Fitting a minibinder to TagF

The surface covered by this binder on TagF, a type VI secretion system-associated protein from Pseudomonadota, is a patchwork of helices and loops. Leucines, valines and prolines lie among charged arginines and glutamates.

The target sequence: MDQQLTGFFGKVPSHGDFVSRRLPEAFLRPWDTWLQNGLQHSRERLGERWLEVYLCSPVWRFALAAGVCGKQGWAGVMLPSVDRVGRYFPLTVAVASEDVPLFARLEQDGEWYAQVERLALSTLVEGFTMTAFDSALRALPPPSPLIRGEEGAAAGHSLFWTEGSPLLAPSTVDVAGLPGASTFVDMLAGRSQV

The starting 92-residue minibinder: MLKDVILNRIEYVKSIIGGVSDEEIEEKIEEAKEIVEEDLSEEALEKIDELIEELLERGFSLSSTERGYERYIYFSAALMLIFAVNYVRHNR

Predicted complex (target, then binder):
């Protein structure tokens, strides 16, 4: 059990409040702060259109270098979600990973990301149970390790990529730290404000 | 009106699914629209739930490296319906 197990954080339609498993505070604190600030800014920027834009926003795949959310690197997905009482907040599914060049995750781990996407999307449909979901995540193999850590390429950056949405073409975001508020809005709606 | 909310979303989904030319899904979208137009019942919402699952399975069946663009159309369609159904269930 020395392997990193995939955890999750956010909202799912079957539950009336936040759900969270296996993500440590070192990840959750900066991640949750980032999401709360980004969502707040997006509401301010998009006004009456916020909900329409949010509900059309894409599934994002990500890789975080060490130092972005604590000392470890991270790999995962995030997608728009909602709780049982109608409160909107993304679901994140993530696992701690070796600190690797971030583009290696994009280029080499597509099958792992596809499996994580399938599990994350399954939380949104009728018939979902937390027990089955959690069991599947615990059984999921981790993403590939690099043969050698490529320290400099990944220092302090995050990489987000998506196949897109109705409002956003396939995109990649590579930034130091986590994306700023303006970039966060672009990740929901694209640079051409809709 | 809650009926209009979900009918407008179904029309938008129909529009984007036209981009992948999936006649079977297009027929199921039209069937769901007709059921909702008649009566926005739990039975109608369950029909949309079935459509959501079909959309997700179509996306999952496609290669992400060769057909990624088509995958995102199916996923986006499913998400838009998921959130519309959730909205209706919470506001009726």
């Amino acid at each position: 059990m020395d392997q990193q197990l995939t955890g999750f954080f956010g909202k799912v339609p079957s539950h009336g409040d936040f759900v969270s498993r296996r993500l440590p505070e070192a990840f959750l604190r900066p991640w949750d702060t980032w999401l709360q600030n980004g969502l707040q800014h997006s509401r301010e920027r998009l006004g009456e259109r916020w909900l329409e834009v949010y509900l059309c926003s894409p599934v994002w795949r990500f890789a975080l270098a060490a130092g972005v959310c604590g000392k470890q690197g991270w790999a995962g997905v995030m997608l728009p979600s909602v709780d049982r009482v109608g409160r909107y907040f993304p679901l994140t599914v993530a696992v701690a990973s070796e600190d690797v060049p971030l583009f290696a995750r994009l280029e080499q781990d597509g099958e792992w990301y596809a499996q994580v996407e399938r599990l994350a999307l399954s939380t949104l449909v009728e018939g979902f149970t937390m027990t089955a979901f959690d069991s599947a995540l615990r059984a999921l193999p981790p993403p590939s390790p690099l043969i050698r850590g490529e320290e400099g390429a990944a220092a302090g950056h995050s990489l987000f990529w998506t196949e897109g949405s109705p409002l956003l073409a396939p995109s990649t975001v590579d930034v130091a730290g986590l994306p700023g508020a303006s970039t966060f809005v672009d990740m929901l709606a694209g640079r051409s404000q809709v | 009106m809650l009926k209009d909310v979900i009918l407008n979303r179904i029309e938008y989904v129909k529009s984007i699914i036209g981009g992948v030319s999936d006649e079977e899904i297009e027929e199921k979208i039209e069937e769901a629209k007709e059921i909702v137009e008649e009566d926005l019942s739990e039975e109608a919402l369950e029909k949309i739930d079935e459509l959501i699952e079909e959309l997700l399975e179509r996306g999952f069946s496609l290669s992400s490296t060769e057909r990624g663009y088509e995958r995102y159309i199916y996923f986006s369609a499913a998400l838009m319906l998921i959130f519309a159904v959730n909205y209706v269930r919470h506001n009726r």

All structures and outcomes here were computed, and none was measured. At each step, a script made substitutions in the best design so far, called the parent.

The first step made one change to the binder, His90Ile, and the predicted outcome was an improvement. On helix 4, the histidine had rested against target Arg84, Val85 and Gly86, hydrogen-bonding to the backbone of Arg84 and Val85. Isoleucine stayed against those residues but gave up the bonds and Gly86, and binder Met80 left target Pro166. A branched, nonpolar side chain may simply suit the spot beside Val85 better. This variant became the parent.

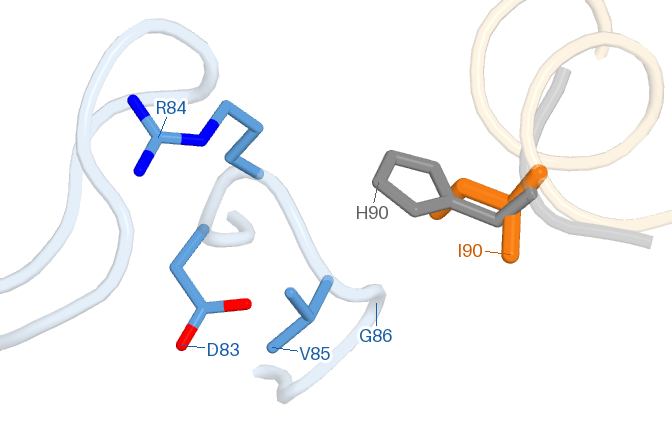
His90Ile, with the old side chain in gray, the new one in orange and target Asp83, Arg84, Val85 and Gly86 in blue. Throughout, dashed lines are the polar contacts of just the one model drawn; the description keeps to bonds found in a majority of the models.

For the Glu53Gln variant, modelled binding was about level with the parent. Both side chains, on helix 3, only grazed target Val125 and Glu126, which may be why removing the charge mattered little. The parent was kept.

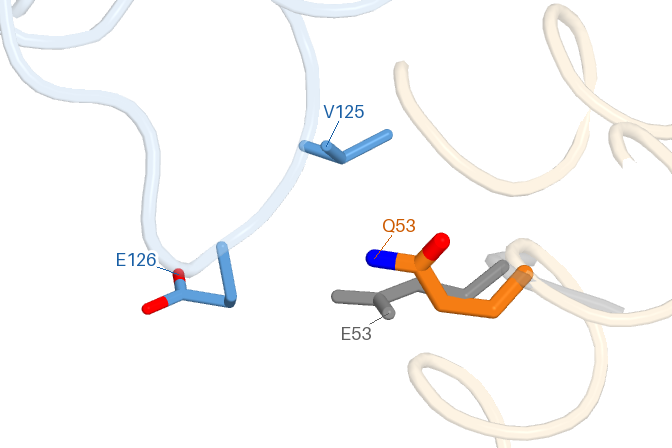
Glu53Gln beside target Val125 and Glu126.

The predicted effect of Gly68Glu on binding was a large reduction. This helix 4 position hardly reached target Glu163 before or after, so the contacts do not explain the drop. Repulsion between the glutamates or a lack of room is possible.

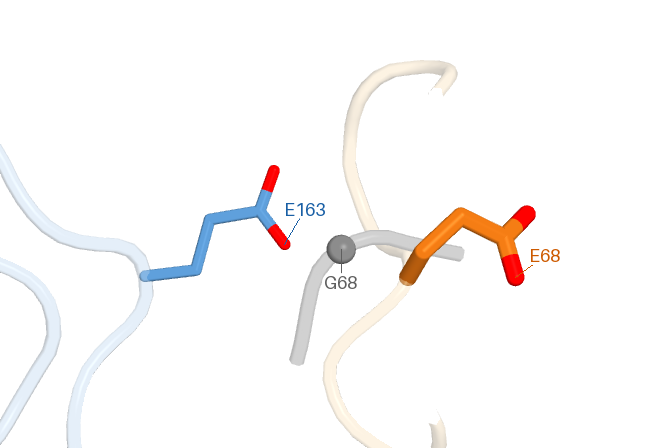
Gly68Glu near target Glu163.

Next, Phe60Trp and Arg71Gly went in together, and predicted binding declined. Phe60, on helix 3, had lain against target Arg118 and Leu121, whereas the larger tryptophan met only Arg118. Glycine on helix 4 ended Arg71's close approach to the like-charged target Arg61, but also its salt bridge to target Glu117. Either substitution could have been responsible, and neither was kept.

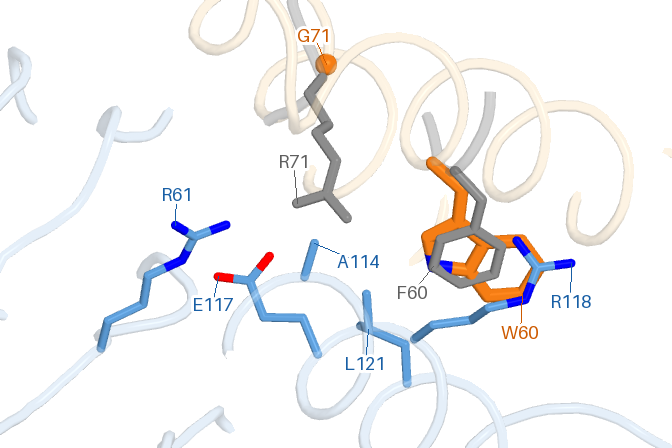
Phe60Trp and Arg71Gly with target Arg61, Glu117, Arg118 and Leu121.

For Phe60Ser combined with the reversal Ile90His, the computed result was a large loss relative to the parent. Serine touched target Arg118 but not Leu121, while histidine recovered a hydrogen bond to the backbone of target Arg84. Undoing the earlier gain probably contributed, so the serine cannot take all the blame.

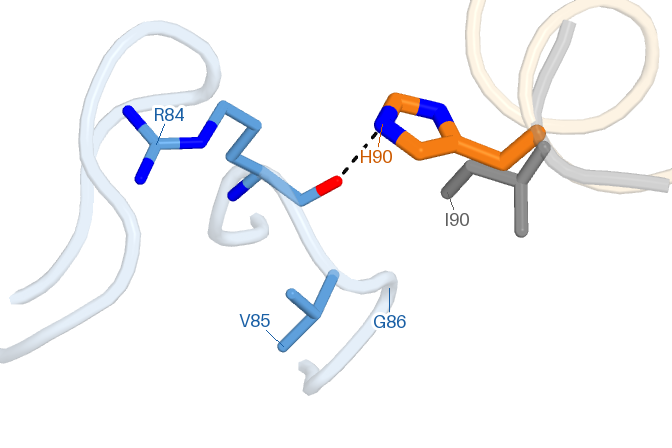
Ile90His against target Arg84, Val85 and Gly86.

Judged against the parent, Phe60Asp alone sharply reduced predicted binding. Aspartate also kept target Arg118 and lost Leu121. Elsewhere, binder Glu57 lost its salt bridge to Arg118, and binder Tyr72 traded target Val59 and Glu117 for Ser165. An acid might seem a natural neighbour for arginine, but this site apparently favored a ring that could cover both the leucine and the arginine's nonpolar stem.

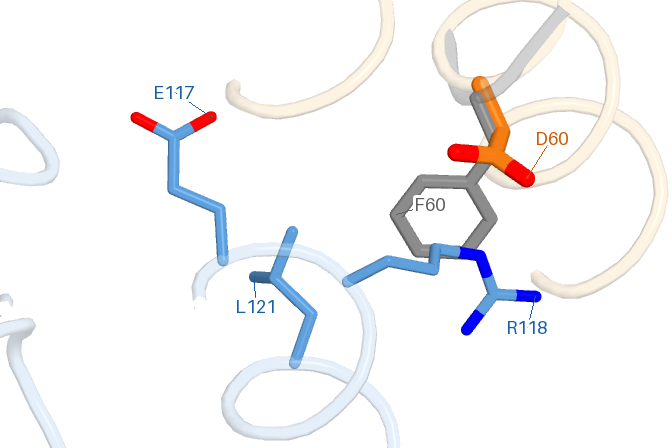
Phe60Asp with target Glu117, Arg118 and Leu121.

The next change was Ser76Ala on helix 4, and the outcome was a decline in predicted binding. Both residues sat against target Pro166. The hydroxyl seems to have been useful, though the contacts do not show how.

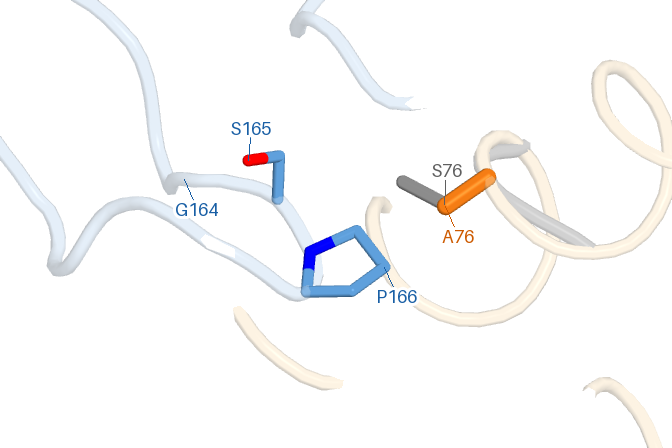
Ser76Ala beside target Gly164, Ser165 and Pro166.

Glu53Gln then returned alongside Ser64Glu, and modelled binding showed a gain over the parent. The binder shifted on the target. Where Glu53 had made only glancing contact, Gln53 settled against target Glu126 and hydrogen-bonded to its backbone. Position 64, in a binder loop, went from brushing target Arg61 to brushing Ala114. On helix 1, binder Arg9 gained a salt bridge to target Glu52, and binder Tyr12 met target Glu52 and Cys56.

The shift also parted binder Asp49 from the like-charged Glu126, although binder Leu56 lost target Leu121 and binder Glu57 lost its bridge to target Arg118. Glu53Gln had been neutral by itself and Ser64Glu was never tried alone, so the gain may reflect Ser64Glu or the pair together. Both were carried into the new parent.

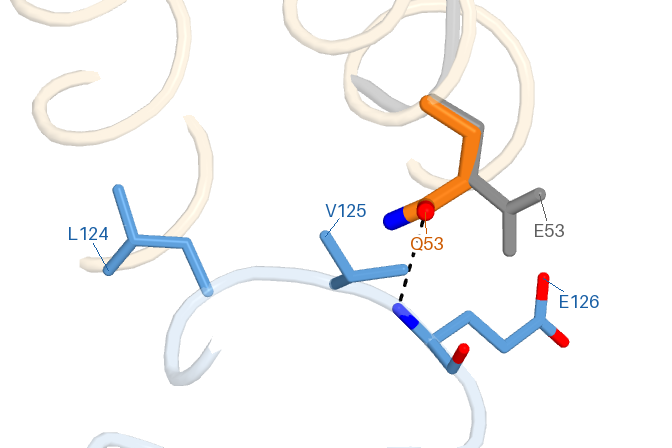
Glu53Gln with target Leu124, Val125 and Glu126, the old binder overlaid on the new pose.

The effect of Ile90Val on predicted binding was about neutral. Isoleucine now leaned only on target Val85, and the smaller valine did the same, suggesting that either branched side chain was enough. Ile90 stayed.

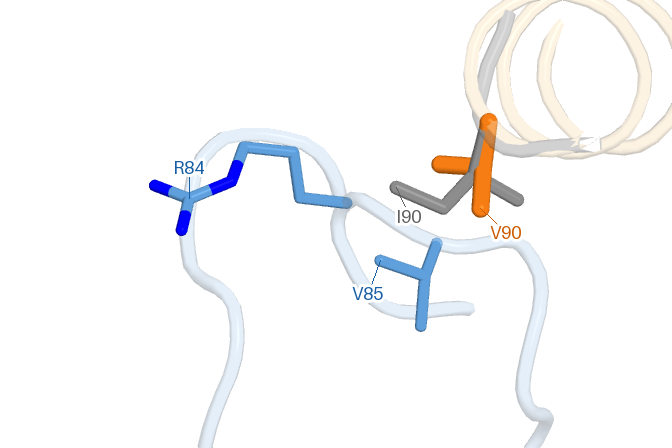
Ile90Val beside target Arg84 and Val85.

Another step introduced Tyr69Arg on helix 4, with essentially no change in predicted binding. Tyrosine had skimmed target Glu163, while arginine hydrogen-bonded to the backbone of target Ser165 and Leu168. Binder Arg71 also moved clear of target Arg61. The cost of pinning down a flexible, well-hydrated side chain may have cancelled these benefits, and the parent stood.

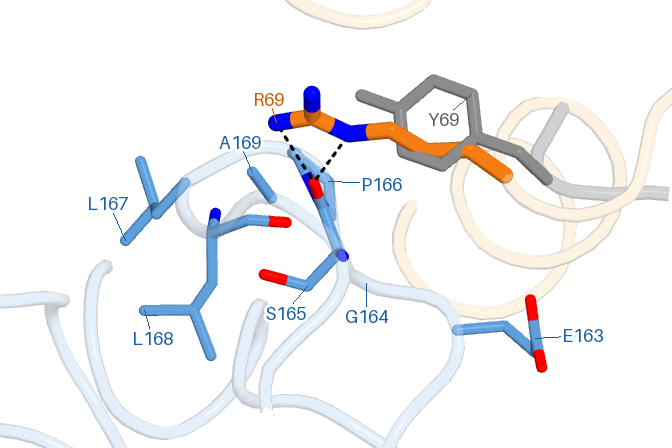
Tyr69Arg along the target stretch from Glu163 to Ala169.

The variant with Tyr12Ala and Phe60Glu showed a large loss in computed binding. Alanine gave up the tyrosine's hold on target Glu52 and Cys56. Phe60 had by now spanned target Arg118, Leu121, Ser122 and Val125, but glutamate kept only Arg118, forming a salt bridge with it. The binder shifted, and its Arg9 and Gln53 lost their partners. The new bridge apparently could not replace the lost aromatic surface, though the share of each substitution is unknown.

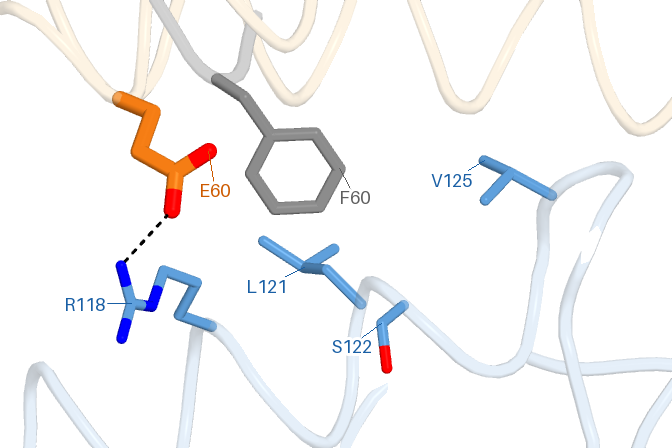
Phe60Glu with target Arg118, Leu121, Ser122 and Val125.

The predicted effect of Asn86Ala was a steep reduction in binding. From helix 4, the asparagine had hydrogen-bonded to the backbone of target Pro13 and Asp83 and rested against Arg84. Alanine made no lasting contact, and the pose shifted, separating binder Arg9 and Tyr12 from target Glu52. An amide can both donate and accept hydrogen bonds, and this one probably fixed the helix against the target's loops.

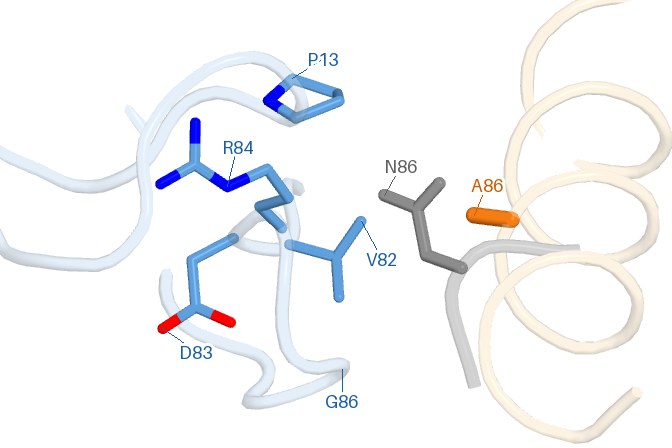
Asn86Ala among target Pro13, Val82, Asp83, Arg84 and Gly86.

Ile16Val trimmed one carbon from a side chain on helix 1, and predicted binding declined sharply. Valine still touched target Pro166, as isoleucine had. However, the binder moved, losing its links to target Glu52 and the Gln53 hydrogen bond, while its Asp49 returned to the vicinity of target Glu126. The local contact does not explain this, but the extra carbon may have supported the parent's pose.

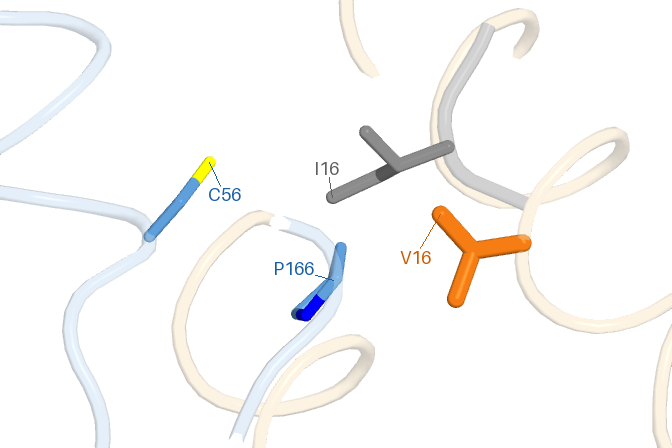
Ile16Val near target Cys56 and Pro166.

For Leu79Ile with Ile82Val, both on helix 4, the modelled result was rough parity with the parent. Position 79 kept target Pro80 and exchanged Leu55, Ser81 and Val82 for Leu121 and Leu124. Position 82 kept target Leu124 and lost Pro13. Binder Arg9 and Tyr12 also lost their contacts with target Glu52 and Cys56, so those were apparently not indispensable, perhaps because new nonpolar contacts compensated. The parent was retained.

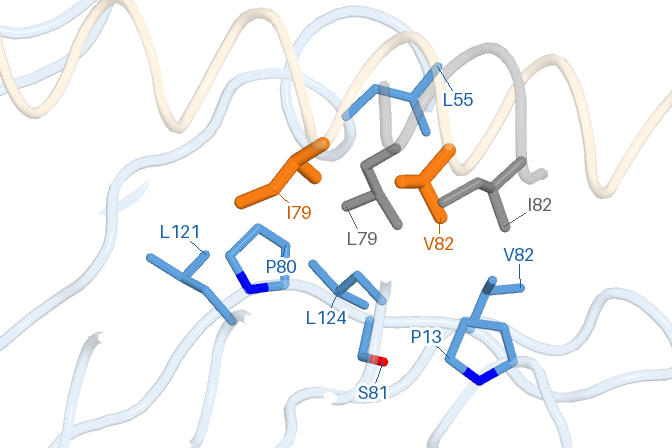
Leu79Ile and Ile82Val with target Pro13, Leu55, Pro80, Ser81, Val82, Leu121 and Leu124.

Together, Phe60Glu and Leu79Ala greatly reduced predicted binding. The binder adopted a different pose. Glutamate again bridged to target Arg118 while losing Leu121, Ser122 and Val125. Alanine touched only Leu121, leaving the patch of target Leu55, Pro80, Ser81 and Val82 that leucine had covered. Lost nonpolar bulk is a plausible cause, but this step cannot divide it between the positions.

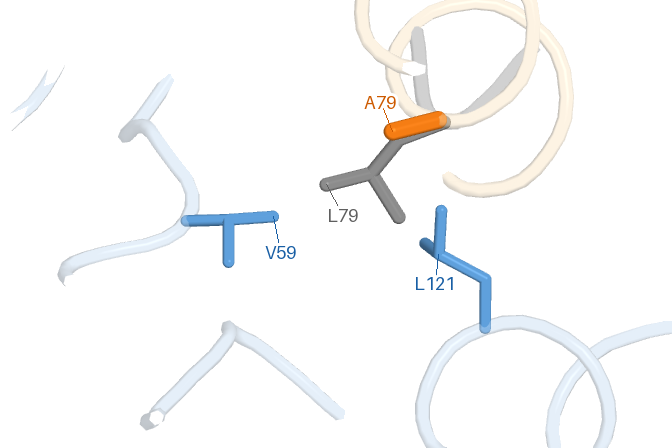
Leu79Ala with target Val59 and Leu121, the old binder overlaid on the new pose.

The best design overall carried His90Ile, Glu53Gln and Ser64Glu. Its interface was confidently modelled, and its predicted binding was far better than that of the start.

Its sequence: MLKDVILNRIEYVKSIIGGVSDEEIEEKIEEAKEIVEEDLSEEALEKIDELIQELLERGFSLSETERGYERYIYFSAALMLIFAVNYVRINR

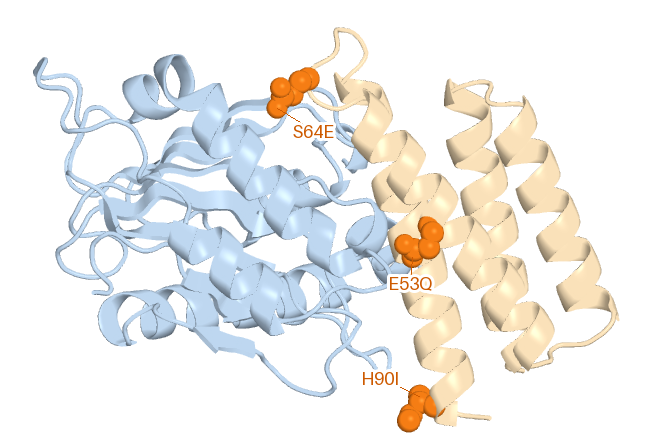
The final complex, with the target in pale blue, the binder in pale orange and the side chains that differ from the start as orange spheres.

Against TagF, the predictions favor a largely nonpolar face on binder helix 4. Phe75, Leu79, Met80, Ile82 and Phe83 covered the region around target Leu55, Val82, Leu121 and Leu124, although only positions 79 and 82 were varied, and they tolerated a conservative pair of swaps. Position 90 favors isoleucine or valine beside target Val85. On helix 3, position 60 favors phenylalanine across target Arg118 and Leu121, as every variant replacing it lost that position's leucine contact and fared worse.

Around that core, the predictions favor binder Asn86 for its bonds to the target backbone, Ile16 and Ser76 beside target Pro166, and Gln53 paired with Glu64. They argue against an acid at binder position 60 or 68, against shortening positions 16, 76 or 86, and against assuming that an added salt bridge or hydrogen bond makes a better design.